The target was the ferric uptake regulation protein of an Acidobacteriota bacterium, from a family of metal-sensing regulators of gene expression. The binder was a 77-residue minibinder. All structures and binding effects described here were predicted by computation, and none was measured.

Target sequence: MHPPLATSLKVPPAGEENAQFRALLRRDGLRMTPERSIILEEIFKVEGHFQPDDLLVRFRTNGVRISRATIYRTLDLLVSCGLVRREIFTGGVHYERAHDVEGHAHHDHLVCISCSAIFEFHNSEIERLQEVVCREFDFEPHSHSHQISGLCAGCRQRAAAV

Starting binder sequence: MRELLEKILEPGFSEEEFWEVYNEMRDIVYEAQEGGDSDDDYKNFFLDEDELSDFMTSFADNYPSEEFLDKVRKLLQ

Computed backbone of the complex, before any changes:
């Protein structure tokens, strides 16, 4: 039995995100500009999902001016190196850190189709079953993303009251 | 600003010179954002400080590609 993928991938320790991003930039002949460093640092302060305009607002509030195009470009690079994930929800494109500060992967979401609320979940039994499926196909997983669409409790209550 | 753009095209433009030019452009952007009285004539080349910031990103990503250098040459025409 070879569980190589579950044991071969580790959540990077605190501080490795900067080194990982620099390594991608160096590999591609790109540079770590001050703007890219500032964007990386700010992303790691954000809890949950955000859109690029959320970063723009945060920077303006702090007296930092970074263009929209620079933010989008940097997010593309961060997605390429696996530090940030891009998800498409009802309200448009969202981004989030690939892992929280405790190293928990941010893969799985419930999305309300009525109010657009997003709820993150992690369930070790679902993760285990995904591994079983991968083994059945001799499949090497690199990542997964699981989105369940439906109605949240609040929207279900409103629909029942109609 | 013309002098900075011309320097990018000089033979033997070094990594140290890259950062000197980049940081000087960054200072120009910051001065424009604070409403300062800048003698730099960057608006002869860029619409506003946001366009200059976008150029700086392209400079960091694309120098020394021929496409990027042609963009610089066109700015200097």

The site was rich in arginine. One part ran from the target's loop residues Leu30 to Thr33 into a helix bearing Pro34, Glu35 and Arg36. Another took in the loop holding Arg65 and Ser67 and the helical residues Thr70 and Arg73. The starting binder, which served as the first running best, met this surface with its second and fourth helices.

## Mutant 1: position 61

Swapping Asp61 to Glu, in the binder's fourth helix, was predicted to be harmful. Asp61 had rested against the target's Leu30 and formed salt bridges with its Arg36 and Arg73. The mutant could not be placed reliably on the target, so its contacts were unknown. Glutamate keeps the charge but adds a methylene group, which suggested that reach mattered here.

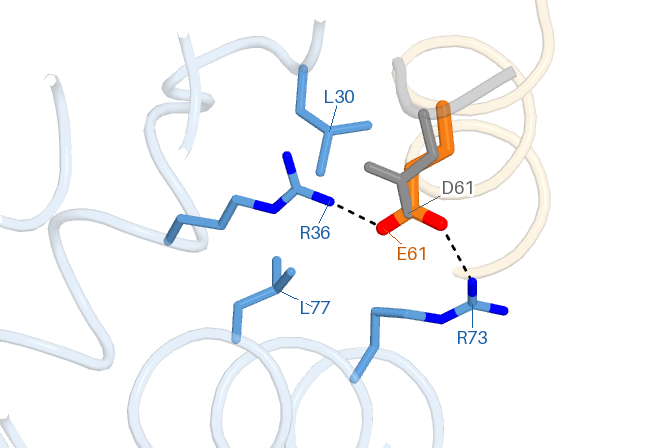
Binder Asp61 to Glu near target Leu30, Arg36, Arg73 and Leu77, with the old side chain gray, the new one orange and the target's residues blue. Only one of the repeated predictions is pictured each time, with dashes for its possible hydrogen bonds; the text counts only contacts that most of the models share.

## Mutant 2: position 54

Changing Asp54 to Asn, also in the fourth helix, was predicted to be harmless, but the running best stayed in place. The amide hydrogen-bonded to the target's Ser67 as the carboxylate had, and the binder's Thr57 gained contact with the target's Arg73. A serine hydroxyl can pair with charged or neutral groups, so the charge appeared dispensable.

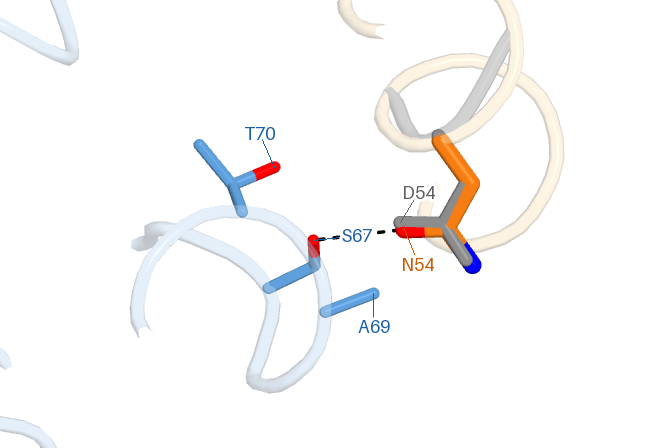
Binder Asp54 to Asn beside target Ser67, Ala69 and Thr70.

## Mutant 3: position 15

With Glu15 to Asp, in the second helix, the mutant ranked about level with the running best and did not replace it. The shorter acid still formed a salt bridge with the target's Arg31. The backbone hydrogen bond from the binder's Ala60 to that arginine disappeared, at no evident cost.

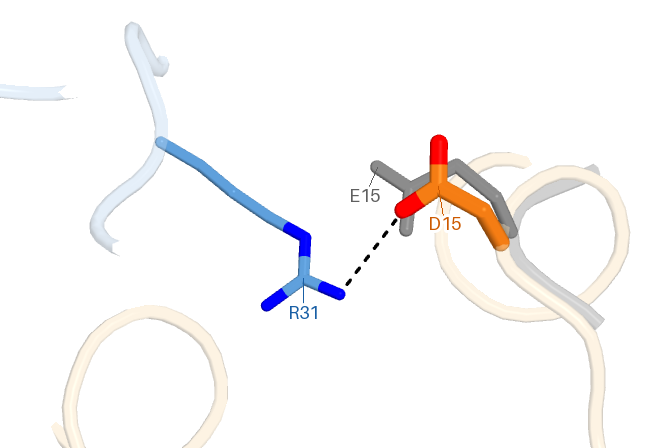
Binder Glu15 to Asp next to target Arg31.

## Mutant 4: position 33

Gln33 to Asn, in the second helix, sent computed binding sharply up, and this mutant became the running best. Old and new side chains alike lay against the target's Arg65. The difference appeared nearby, where the binder's Tyr30 gained a hydrogen bond to the Arg65 backbone. The shorter amide may have let the helix settle better against this loop, although the contacts alone did not establish why the gain was so large.

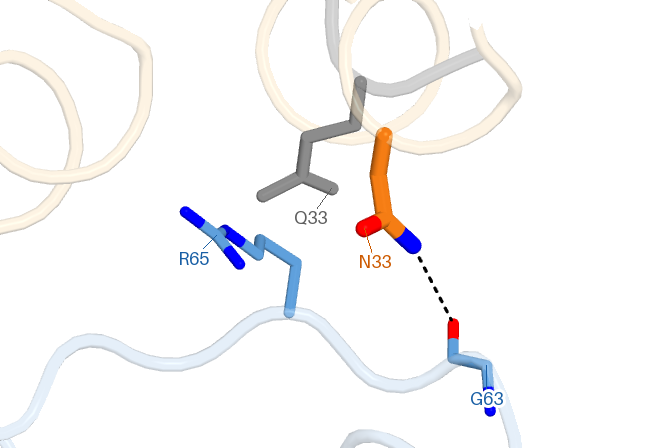
Binder Gln33 to Asn with target Gly63 and Arg65.

## Mutant 5: positions 54 and 61

Combining Asp54 to Glu with Asp61 to Glu ranked far lower than the running best. Binder residue 54 gave up its hydrogen bond to the target's Ser67 and leaned on Ala69 instead. Glu61 kept the salt bridges to the target's Arg36 and Arg73, and the binder's Asn33 gained a hydrogen bond to Arg65. The lost serine bond was a plausible cost, but Glu61 had already fared poorly alone, so the blame could not be divided.

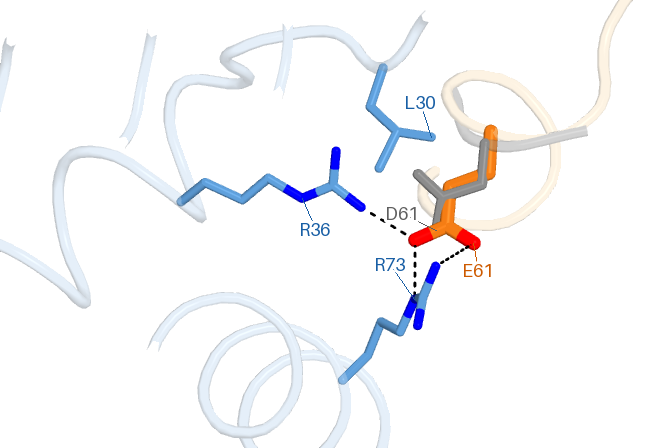
Binder Asp61 to Glu among target Leu30, Arg36 and Arg73.

## Mutant 6: position 15

Computed binding fell steeply when the binder's Glu15 was swapped to Asn. The salt bridge with the target's Arg31 became a hydrogen bond from a neutral amide, and the binder's Ala60 again lost its backbone bond to Arg31. Aspartate, nearly the same size as asparagine, had shed that backbone bond without penalty. The comparison pointed to negative charge as the feature this position needed.

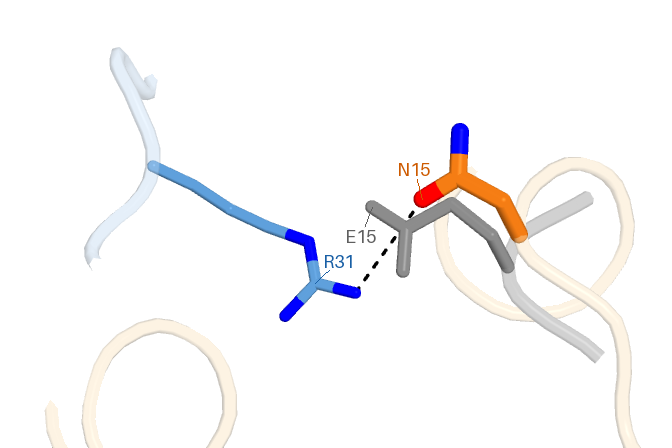
Binder Glu15 to Asn facing target Arg31.

## Mutant 7: positions 18 and 50

Phe18 to Glu together with Asp50 to Trp was expected to hurt badly. In the running best, the ring of Phe18 in the second helix lay against the target's Arg31, while Asp50 in the fourth formed a salt bridge with its Arg65. No dependable binding arrangement emerged for the mutant. Removing an aromatic surface or replacing a small acid with a bulky ring could each have been responsible.

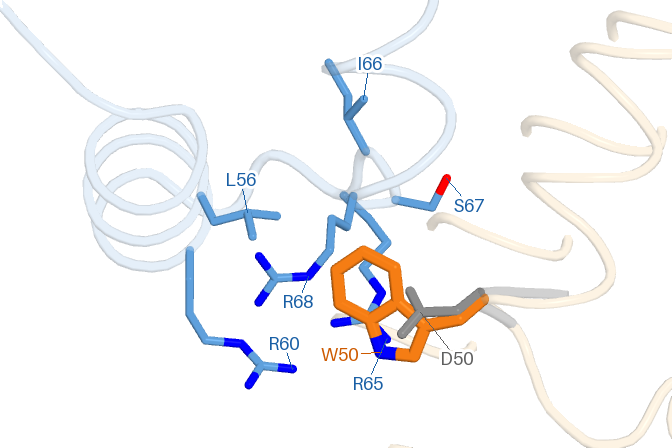
Binder Asp50 to Trp, with the mutant laid onto the earlier design's pose, near target Leu56, Arg60, Arg65, Ile66, Ser67 and Arg68.

## Mutant 8: positions 30 and 61

The mutant carrying Tyr30 to His and Asp61 to Glu ranked lower. The binder's Tyr30 had touched the target's Val64 and hydrogen-bonded to the Arg65 backbone, whereas histidine made no lasting contact. Glu61 kept the salt bridge to the target's Arg36 but lost the one to Arg73. Since Glu61 had been unfavorable alone, this result said little about the tyrosine's value.

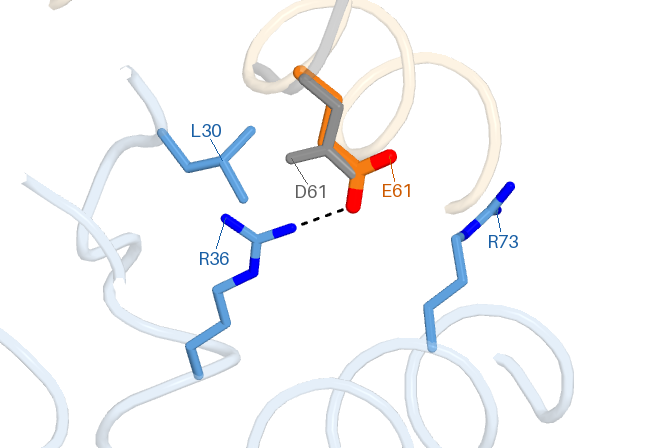
Binder Asp61 to Glu alongside target Leu30, Arg36 and Arg73.

## Mutant 9: positions 22 and 53

Pairing Tyr22 to Met with Ser53 to His was predicted to be very harmful. Tyr22, in the second helix, had rested on the target's Thr33 and hydrogen-bonded to its Glu35. Ser53, in the fourth, had only grazed the target's Ser67 and Thr70. The mutant's position on the target was uncertain. Methionine lacks tyrosine's ring and hydroxyl, and histidine may have crowded the serine's space, but neither effect was isolated.

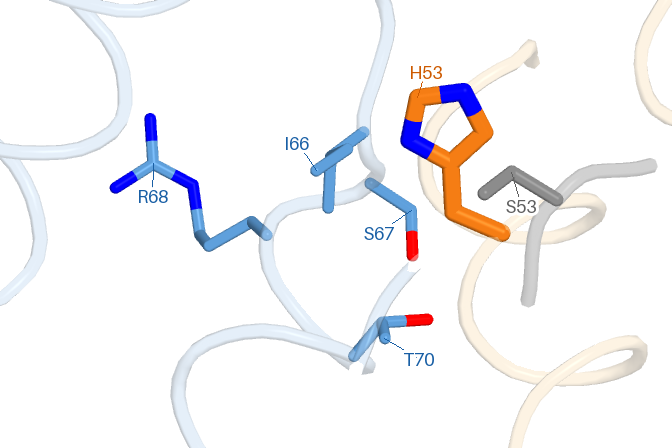
Binder Ser53 to His near target Ile66, Ser67, Arg68 and Thr70.

## Mutant 10: position 53

Computed binding went down with Ser53 to Thr alone. Like serine, the binder's threonine just brushed the target's Ser67 and Thr70, so the contacts did not explain the drop. One possibility was that its branched side chain, which is generally less comfortable in a helix, fitted this spot poorly.

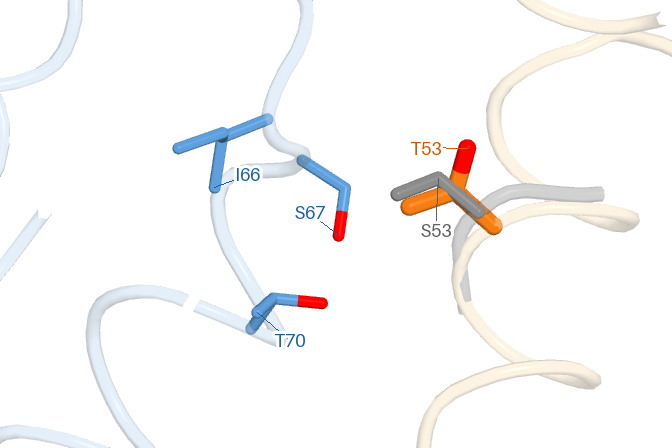
Binder Ser53 to Thr beside target Ile66, Ser67 and Thr70.

## Mutant 11: positions 22 and 49

Tyr22 to Phe plus Glu49 to Tyr was expected to hurt. The binder's Phe22 lay against the target's Thr33 and Pro34 but had no hydroxyl to offer Glu35. In the fourth helix, Tyr49 still touched the target's Arg65, with a hydrogen bond replacing the salt bridge. Both swaps preserved packing while sacrificing a polar interaction, and either might have caused the decline.

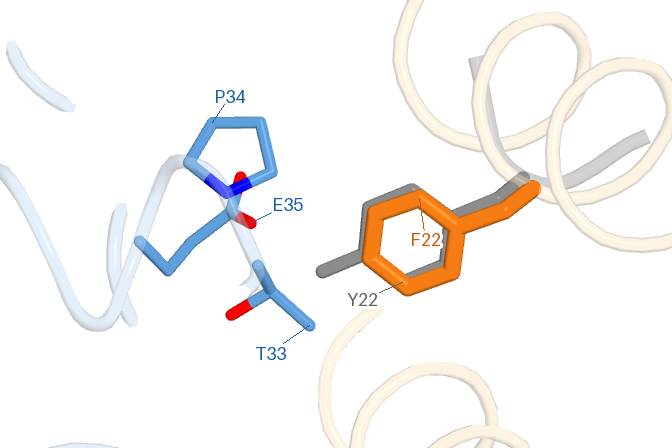
Binder Tyr22 to Phe with target Thr33, Pro34 and Glu35.

## Mutant 12: positions 26 and 33

A much lower rank followed Arg26 to Leu and Asn33 to Ser, both in the second helix. Leucine stayed against the target's Pro34 but could not supply arginine's salt bridge to Glu35, although the binder's Tyr22 gained packing there. Ser33 still touched the target's Arg65. The lost charge pair was the most visible suspect, but the serine could also have contributed.

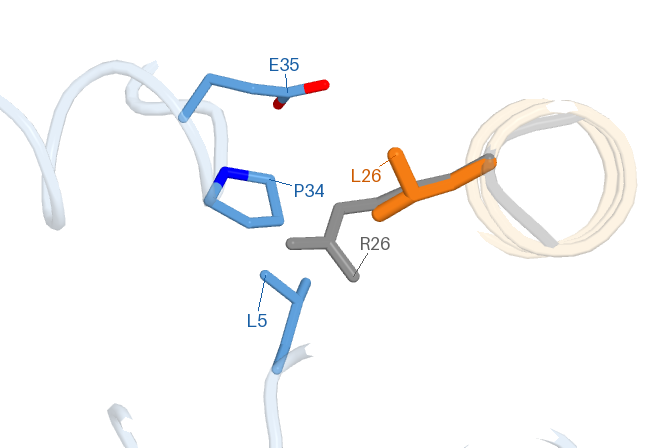
Binder Arg26 to Leu, with the old binder laid onto the new pose, near target Leu5, Pro34 and Glu35.

## Mutant 13: positions 33 and 49

Making Asn33 to Leu and Glu49 to Arg together was predicted to be harmful. The binder's Leu33 remained against the target's Arg65, but Arg49 hardly reached it and the salt bridge was gone. Placing a positive charge opposite an arginine probably cost something, while the leucine's share remained unknown.

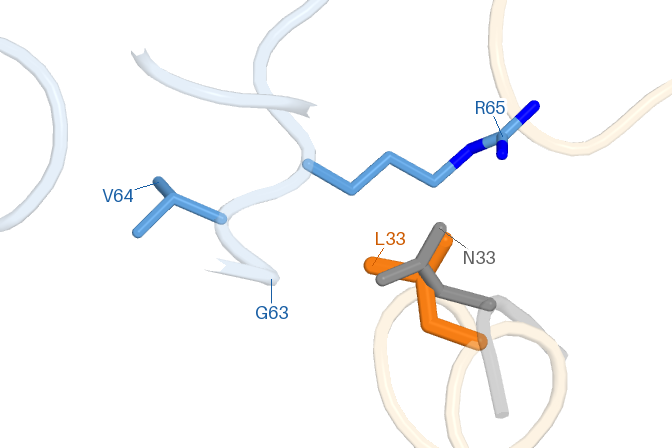
Binder Asn33 to Leu by target Gly63, Val64 and Arg65.

## Mutant 14: position 49

On its own, Glu49 to Lys ranked lower. Lysine touched the target's Arg65 but could not form a salt bridge with it, and the binder's Asn33 lost contact with the same arginine. This single swap supported the inference that position 49 needed an acid, in keeping with the mutants that had carried tyrosine or arginine there.

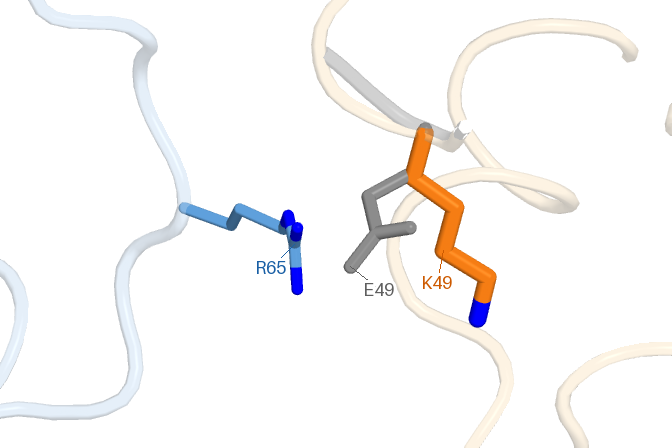
Binder Glu49 to Lys, with the old binder laid onto the new pose, opposite target Arg65.

## Mutant 15: positions 13 and 30

Phe13 to Leu with Tyr30 to Lys was predicted to be helpful, and both swaps entered the running best. Binder residue 13, in a loop, had no stable contact with the target before or after. Lys30 had none either, so the tyrosine's contacts with the target's Val64 and Arg65 backbone were lost. The contacts did not account for the gain, and neither swap could be credited alone. The Tyr30 hydrogen bond that had appeared with Asn33 was evidently not essential.

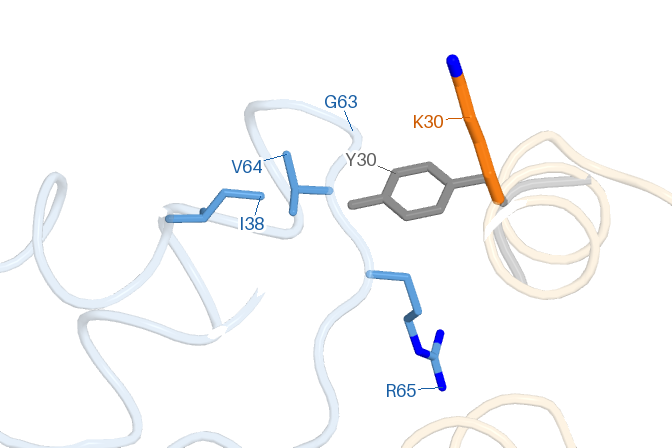
Binder Tyr30 to Lys near target Ile38, Gly63, Val64 and Arg65.

## Mutant 16: position 54

Computed binding went up with Asp54 to Thr, which was carried into the running best. Threonine kept the hydrogen bond to the target's Ser67 and added packing against Ala69. Elsewhere, the binder's Ser53 gained a hydrogen bond to the Ser67 backbone, its Asn33 gained one to Arg65, and its Tyr22 moved against Glu35. A hydroxyl and a methyl group seemed well matched to a neighboring serine and alanine. Asparagine had offered only the hydrogen bond, and glutamate only the packing.

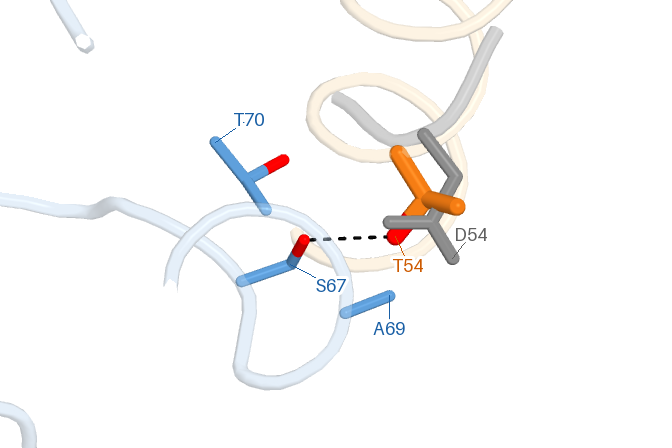
Binder Asp54 to Thr with target Ser67, Ala69 and Thr70.

## The resulting design

Mutant 16 was the overall best, carrying Phe13 to Leu, Tyr30 to Lys, Gln33 to Asn and Asp54 to Thr. It ranked far higher than the starting binder, and its interface was predicted with confidence.

Final binder sequence: MRELLEKILEPGLSEEEFWEVYNEMRDIVKEANEGGDSDDDYKNFFLDEDELSTFMTSFADNYPSEEFLDKVRKLLQ

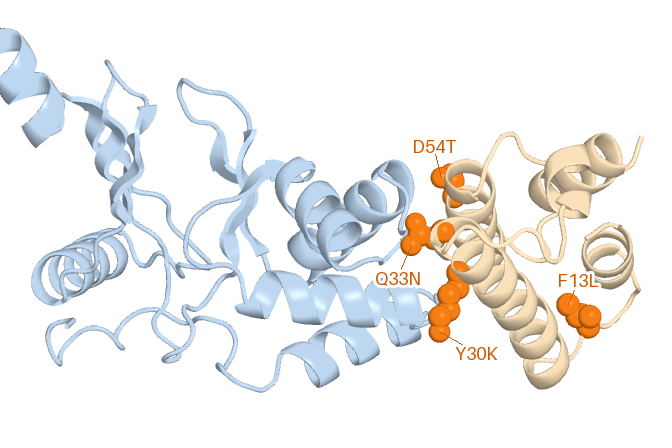
The whole final complex, with the target pale blue, the binder pale orange and the side chains that differ from the start as orange spheres.

## What the target wanted

The predictions favored acids opposite the target's arginines: Glu or Asp at binder position 15 for Arg31, Glu49 for Arg65, and the short Asp61 for Arg36 and Arg73. They also favored compact polar residues along the target's Gly63 to Ala69 stretch. The binder's Asn33 ended up hydrogen-bonded to Arg65 and the Gly63 backbone, Ser53 to the Ser67 backbone, and Thr54 to Ser67 while touching Ala69.

Support for keeping the binder's Phe18 against Arg31, Tyr22 and Arg26 against Glu35, and Asp50 against Arg60 and Arg65 was less direct, because these were changed only in pairs. Binder Trp19, on the target's Arg31, Thr33 and Pro34, and binder Thr57, bonded to Thr70, were never varied. The predictions argued against removing the charge at binder position 15, reversing it at 49, lengthening the acid at 61 or enlarging the serine at 53.